# An antibody interface on a bacterial DUF5615 protein

The target was a bacterial DUF5615 domain-containing protein. Its site was a mostly helical surface mixing charged and hydrophobic side chains, and the binder was an antibody Fv. Nothing was measured in the laboratory: all structures and effects on binding were model predictions.

Target sequence: MKILLDMNLSPSWVSTLRDGGHQATHWSSVGDASAPDTEIMQWARDHEHVVFTHDLDYGALLYATNASAPSVIQIRGEELRPQFIGDLVMSAIRKASVDLLAGALVTIDPHKMRISTLPLGRKG

Starting design: VH: QVELVQSGAEVKKPGESLKISCKGSGYTSTPKAIGWVRQAPGKGLEWMGEIYLNSGLTEYSPSFQGQVTISADKSISTAYLQWSSLKASDTAMYYCARWDFDINAYHYWGQGTLVTVSS VL: DIALTQPASVSGSPGQSITISCTGTSSDVRRFRYVSWYQQHPGKAPKLMIYEDSKRPSGVSNRFSGSKSGNTASLTISGLQAEDEADYYCSSVLNSESYAVFGGGTKLTVL

Predicted structure:
Amino acid sequence: MKILLDMNLSPSWVSTLRDGGHQATHWSSVGDASAPDTEIMQWARDHEHVVFTHDLDYGALLYATNASAPSVIQIRGEELRPQFIGDLVMSAIRKASVDLLAGALVTIDPHKMRISTLPLGRKG
Amino acid sequence: QVELVQSGAEVKKPGESLKISCKGSGYTSTPKAIGWVRQAPGKGLEWMGEIYLNSGLTEYSPSFQGQVTISADKSISTAYLQWSSLKASDTAMYYCARWDFDINAYHYWGQGTLVTVSS
Amino acid sequence: DIALTQPASVSGSPGQSITISCTGTSSDVRRFRYVSWYQQHPGKAPKLMIYEDSKRPSGVSNRFSGSKSGNTASLTISGLQAEDEADYYCSSVLNSESYAVFGGGTKLTVL
């Protein structure tokens, strides 16, 4: 799976995700560190990447724009370092890989995972 | 080289408790899961559950939920399978195996722990 | 409820090819993922023979090949040898509640 990490996650995730058999790119190697979330999301759509983020704004943007892409993995909690939660993230990707390839928001916290099919959308 | 070493065979009576172990060696910083697999005498392999050693997340097969406890001590790279009250039907070979996320399979297996529960 | 169905037994003569099937019960074939095959000799731990549907780990003979089409995976053993006599299990990760599942196993007899 091709995964784009936003600026709110450590670049050390790249090696962790690659060890799990994924292609991983950190936004700091792609564009401006101050880029708005909408630019990061557009790049992810254009390059068929799933966005991996701690930022709640990606979910809100998917909802507000009724978008079908990109898929987003959103991690919640205070511990974000791959040596502590890397296996949690790998488990979530394994469980949700079909949904992530088709378009989904996957939210992960220490006790549960939630999959929401895109578009999240308002009714009608 | 990855190696999984399990604790030795056990002979127990119904109602007794038991905790068996699976100690791993090799790479320790990579995300990994340790699964437990039961094989009753003359029967097939049954997935019981798994533990993610770094996060401590545990998952169980519906058939084994509430029947066993899977735990780990990350500091010694050891996973455990535990019964509070053994039954004769718990007589089986128990394997631990390591799930490698880069290949999406159980690549490494322990030698097995035979548990015999009889009066 | 998702299960993997294998034939209970297969047999072949030395030098022949045989195929063991593994069929998922899910109607959504996208959920039949990461098929792996394990060989188990009596009294021994299982050994990984095929992963990710068709890939061989280092040290596994190229006489072993895996394939998957729709909801059916297959293990093919060519040039059958006496040491191939064992039990064979398929395994898959089947859904979003995702834990590994094993098939019932197939006993291979070499005649």

Residues were numbered sequentially along each chain, without an antibody numbering scheme. Each variant was built from and compared with the incumbent, the best design so far.

## The heavy chain at target D87 and R94

The first variant combined heavy-chain N54L and W99Q, and the modelled interface deteriorated sharply. In CDR-H2, N54 had made a backbone hydrogen bond with target D87, while W99 in CDR-H3 had rested against target R94. The variant could not be placed reliably, but glutamine plausibly lacked the broad aromatic face that suits an arginine.

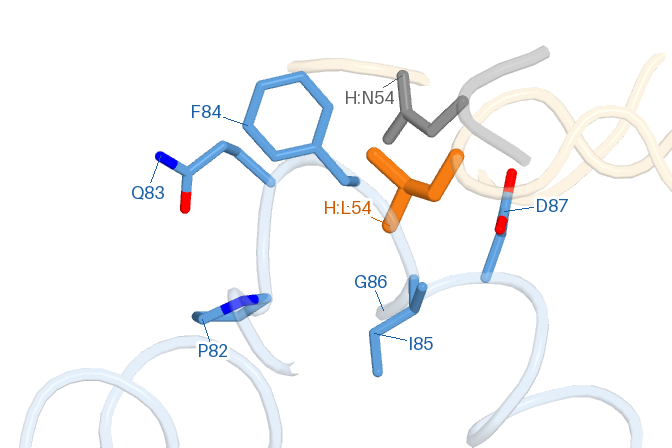
Heavy-chain N54L overlaid on the incumbent's pose near target G86 and D87, with the old side chain gray, the new one orange and target residues blue. Here and below, any dashes link polar atoms that lie close in one sampled model; a bond that most other predictions lack is treated as absent in the text.

Heavy-chain W99Y with light-chain R30G underperformed in silico. Tyrosine offered target R94 a smaller ring, and glycine removed the CDR-L1 side chain that had leaned on target V98. With no dependable structure, either change could have been responsible.

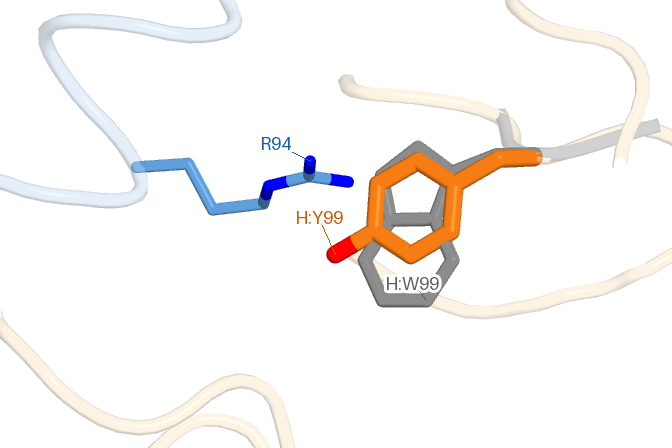
Heavy-chain W99Y beside target R94.

## The light-chain loops and CDR-H3

Light-chain R33D alone was predicted to weaken binding greatly. This CDR-L1 arginine had hydrogen-bonded to target S97 and the backbone of target R94, while lying against target V98. The new geometry was uncertain, but a short, negative aspartate probably could replace neither its reach nor its hydrogen-bond donors.

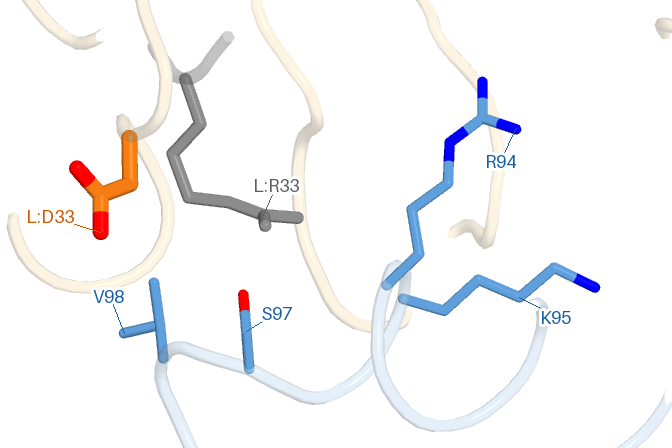
Light-chain R33D near target R94, S97 and V98.

The calculation strongly disfavored light-chain R30G with R33N. Both arginines had touched target V98, and shortening them together probably stripped away that packing along with the hydrogen bonds of light-chain R33. No reliable pose emerged to confirm this.

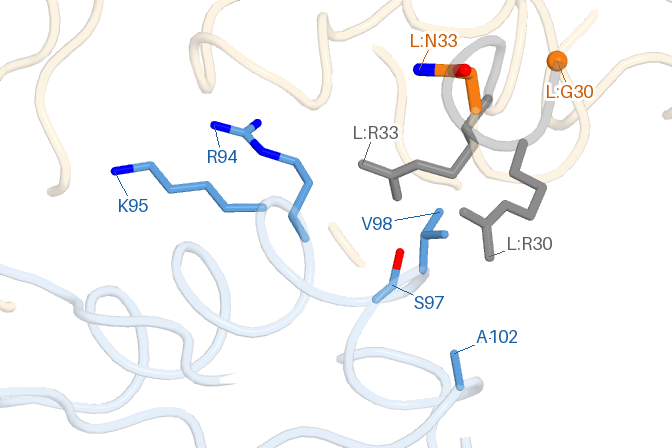
Light-chain R30G and R33N overlaid on the incumbent's pose near target R94, S97 and V98.

With light-chain S96N, the modelled interface improved. The CDR-L3 serine had only grazed target K95, whereas asparagine hydrogen-bonded to target D99, presumably because its amide reached farther. Light-chain Y34 also gained packing against target R94. This variant replaced the starting design as the incumbent.

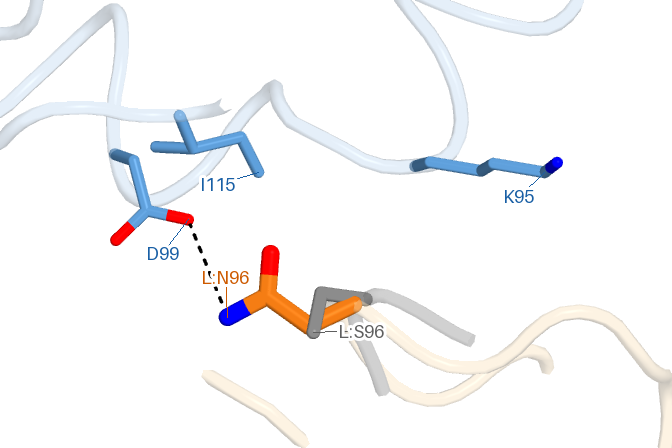
Light-chain S96N near target K95, D99 and I115.

Heavy-chain F101V with light-chain E97K underperformed badly in silico. The CDR-H3 phenylalanine had packed against target M90 and R94, while the CDR-L3 glutamate had scarcely reached target K95. Lost aromatic surface and a new positive charge near that lysine were both plausible causes, though the variant's placement was uncertain.

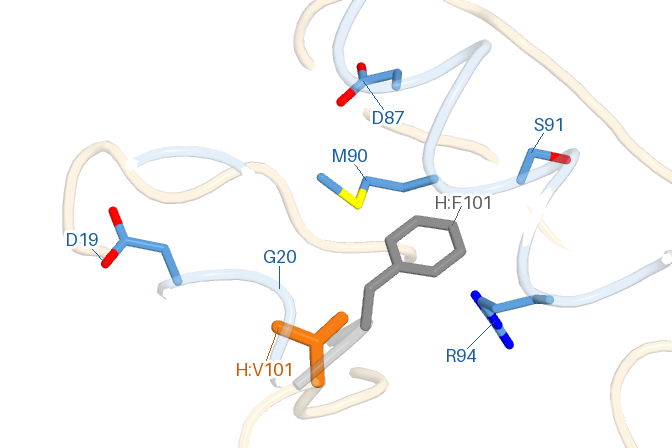
Heavy-chain F101V near target M90, S91 and R94.

Light-chain R31Y with N95L was predicted to weaken binding. The CDR-L1 arginine had formed a salt bridge with target D99, and tyrosine made no lasting contact in its place. The CDR-L3 leucine gained packing against target V98, which apparently did not compensate.

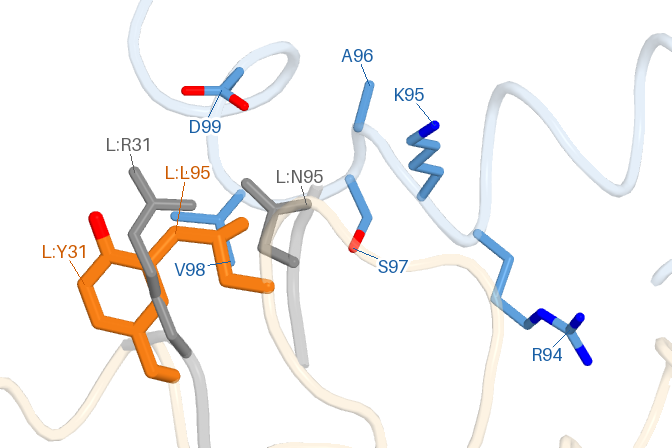
Light-chain R31Y and N95L near target V98 and D99.

The modelled interface also deteriorated with heavy-chain W99Y and light-chain R33N. Tyrosine still lay against target R94, but asparagine kept none of the arginine's contacts with target R94, S97 and V98, suggesting that it was too short. Elsewhere, heavy-chain S55 gained packing against target D87, while heavy-chain D102 left target G20 and light-chain R31 lost its salt bridge.

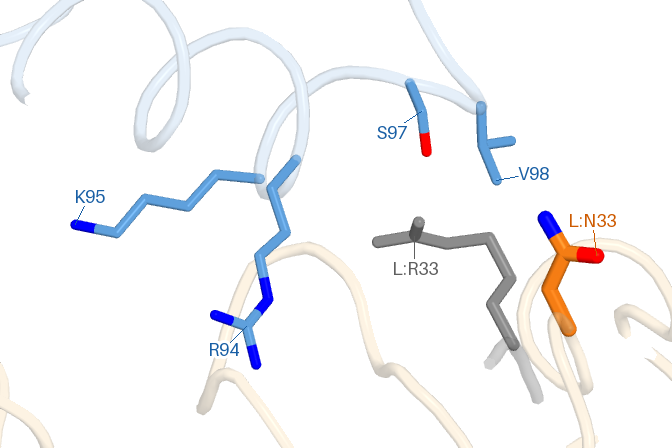
Light-chain R33N near target R94, S97 and V98.

## CDR-H1 and target M90

Heavy-chain P31I with light-chain R31Y outperformed the incumbent in silico, and both mutations were kept. Isoleucine packed against target M90 as proline had, while tyrosine gave up the salt bridge and only brushed target D99. Heavy-chain S29 gained packing and T30 a backbone hydrogen bond, both with target D19, so removing proline may have let CDR-H1 settle differently.

Heavy-chain S55 also gained packing against target D87, but heavy-chain Y52 and N54 lost hydrogen bonds to target S91 and D87, and heavy-chain F101 left target M90. Light-chain R31Y had now appeared in both a favored and a disfavored pair, leaving its own effect unresolved.

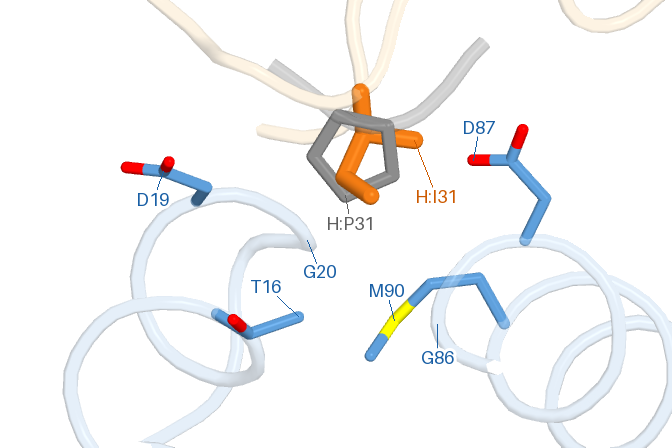
Heavy-chain P31I near target D19, D87 and M90.

## Around target R94 and K95

On its own, heavy-chain W99E was strongly disfavored by the calculation. Glutamate might seem a natural partner for target R94, yet no trustworthy pose resulted. The likely lesson was that an opposite charge could not replace tryptophan's flat packing surface.

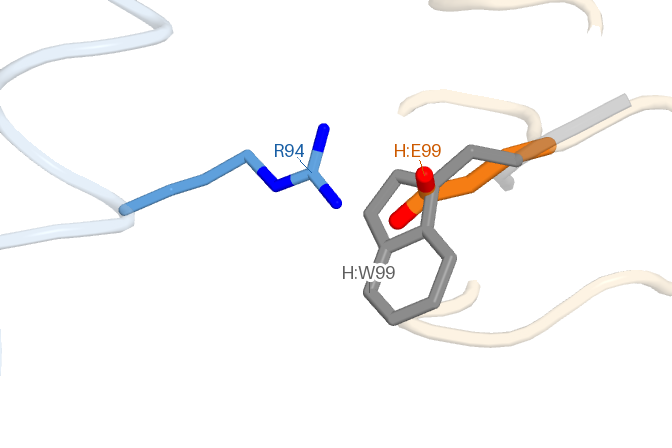
Heavy-chain W99E overlaid on the incumbent's pose beside target R94.

Heavy-chain E50A with E59D was predicted to weaken binding severely. These CDR-H2 glutamates had formed salt bridges with target R94 and K95, respectively. Alanine removed one charge and aspartate shortened the reach of the other, perhaps breaking both bridges, although the complex was too uncertain to show it.

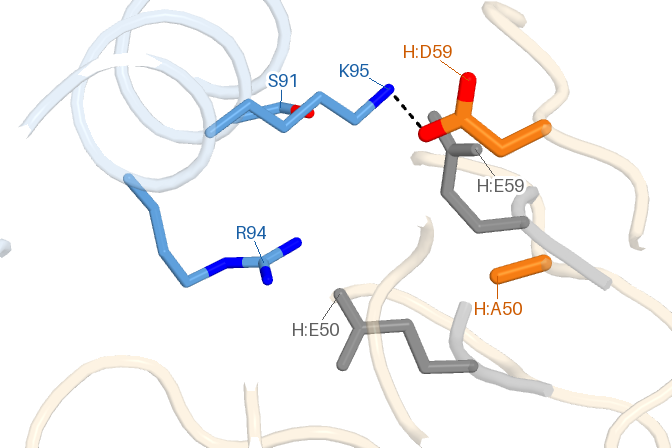
Heavy-chain E50A and E59D near target S91, R94 and K95.

## The loops facing target D19 and V98

The calculation favored heavy-chain D102K with light-chain N95F, and this variant became the incumbent. In CDR-H3, aspartate had only skimmed target G21, and lysine skimmed target R18 and G21. Neither light-chain residue held a steady contact. A positive charge may have suited the surroundings of target D19, but the contacts did not explain the gain.

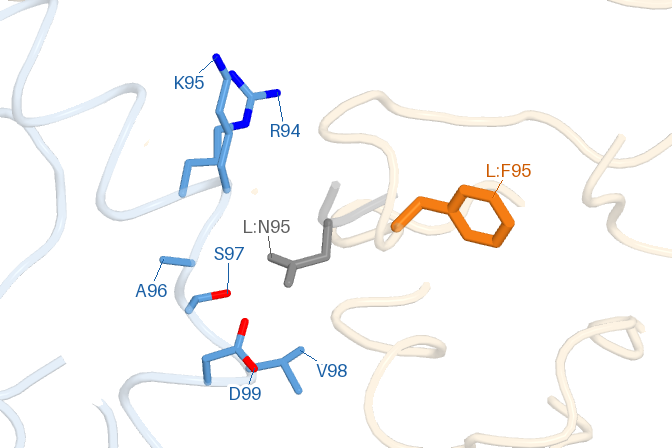
Light-chain N95F near target K95, V98 and D99.

Heavy-chain W99D with light-chain Y31F made the modelled interface deteriorate steeply, leaving no reliable pose. The tyrosine had rested on target V98, and phenylalanine preserved its ring. Aspartate removed the ring beside target R94, making it the likelier cause given the result for heavy-chain W99E.

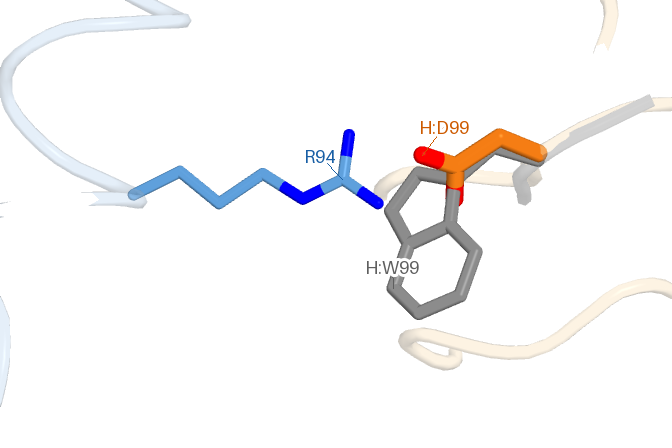
Heavy-chain W99D overlaid on the incumbent's pose beside target R94.

## CDR-H2 and the light-chain edge

Heavy-chain Y52F with light-chain F95S was predicted to strengthen binding, and both were carried forward. Phenylalanine kept the packing against target D87 and S91, where the tyrosine no longer made a hydrogen bond. Serine lightly touched target K95, replacing a ring with no steady contact.

Heavy-chain F101 regained target M90, heavy-chain K102 met target D19, and light-chain Y31 hydrogen-bonded to target D99, while heavy-chain T30 lost its hydrogen bonds to target D19. The benefit may have come from this wider adjustment, and neither mutation could be credited alone.

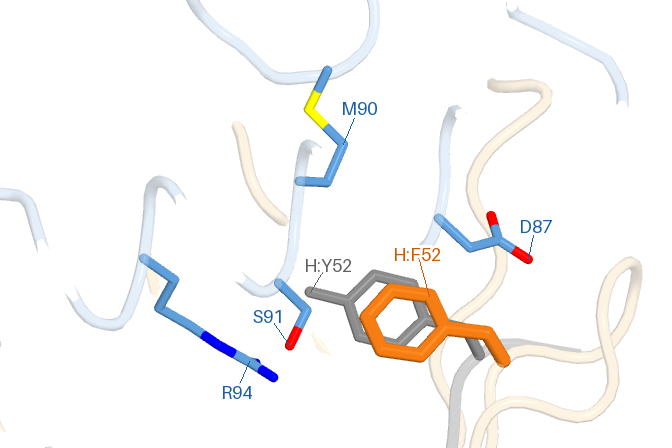
Heavy-chain Y52F near target D87, S91 and R94.

Heavy-chain E50L with light-chain R30K underperformed in silico. Lysine preserved the packing against target V98, but leucine lost the salt bridge to target R94 and made no lasting contact, probably the greater cost. Light-chain Y31 also lost its hydrogen bond to target D99, although heavy-chain T30 recovered its bonds to target D19.

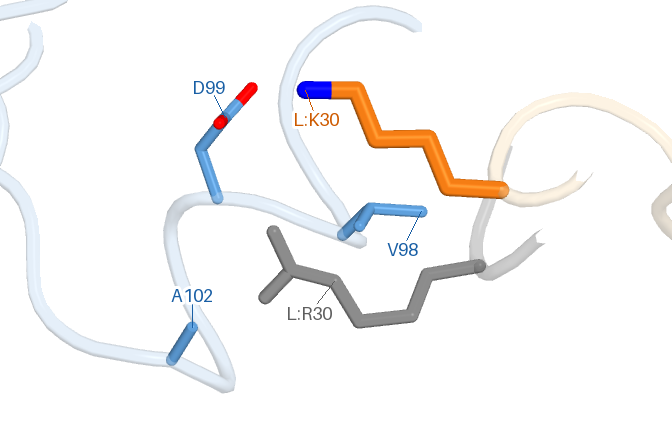
Light-chain R30K near target V98, D99 and A102.

## The whole interface

The best design carried heavy-chain P31I, Y52F and D102K with light-chain R31Y, N95S and S96N. It far outperformed the start in silico, and its interface was predicted with confidence.

Final design: VH: QVELVQSGAEVKKPGESLKISCKGSGYTSTIKAIGWVRQAPGKGLEWMGEIFLNSGLTEYSPSFQGQVTISADKSISTAYLQWSSLKASDTAMYYCARWDFKINAYHYWGQGTLVTVSS VL: DIALTQPASVSGSPGQSITISCTGTSSDVRYFRYVSWYQQHPGKAPKLMIYEDSKRPSGVSNRFSGSKSGNTASLTISGLQAEDEADYYCSSVLSNESYAVFGGGTKLTVL

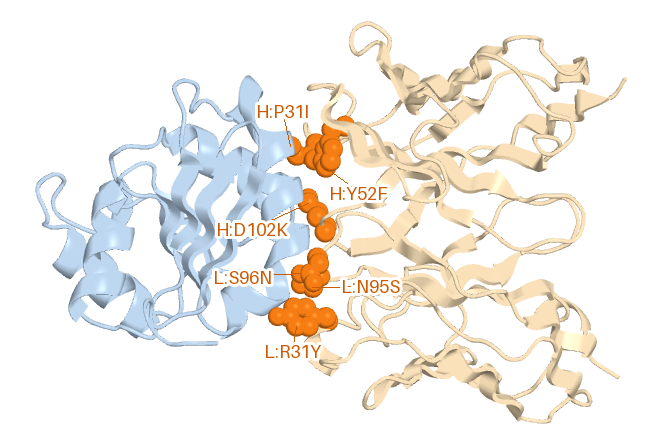
The final complex, with the target pale blue, the binder pale orange and side chains that differ from the start as orange spheres.

The predictions favored a binder that surrounded target R94 with aromatic rings at heavy-chain W99 and F101 and a glutamate at heavy-chain E50, while heavy-chain E59 paired with target K95. They also favored the long hydrogen-bond donor at light-chain R33, with light-chain R30 and Y31 helping to cover target V98. Hydrophobic heavy-chain I31 and F52 suited the surface around target D87, M90 and S91. Near target D99, a neutral hydrogen-bonding partner appeared useful, first light-chain N96 and, in the final model, light-chain Y31.

The clearest changes to avoid, each disfavored alone, were acidic replacements of heavy-chain W99 and light-chain R33. With less certainty, the predictions for paired mutations also argued against smaller side chains at those positions or at heavy-chain F101, glycine at light-chain position 30, and removing or shortening the CDR-H2 glutamates.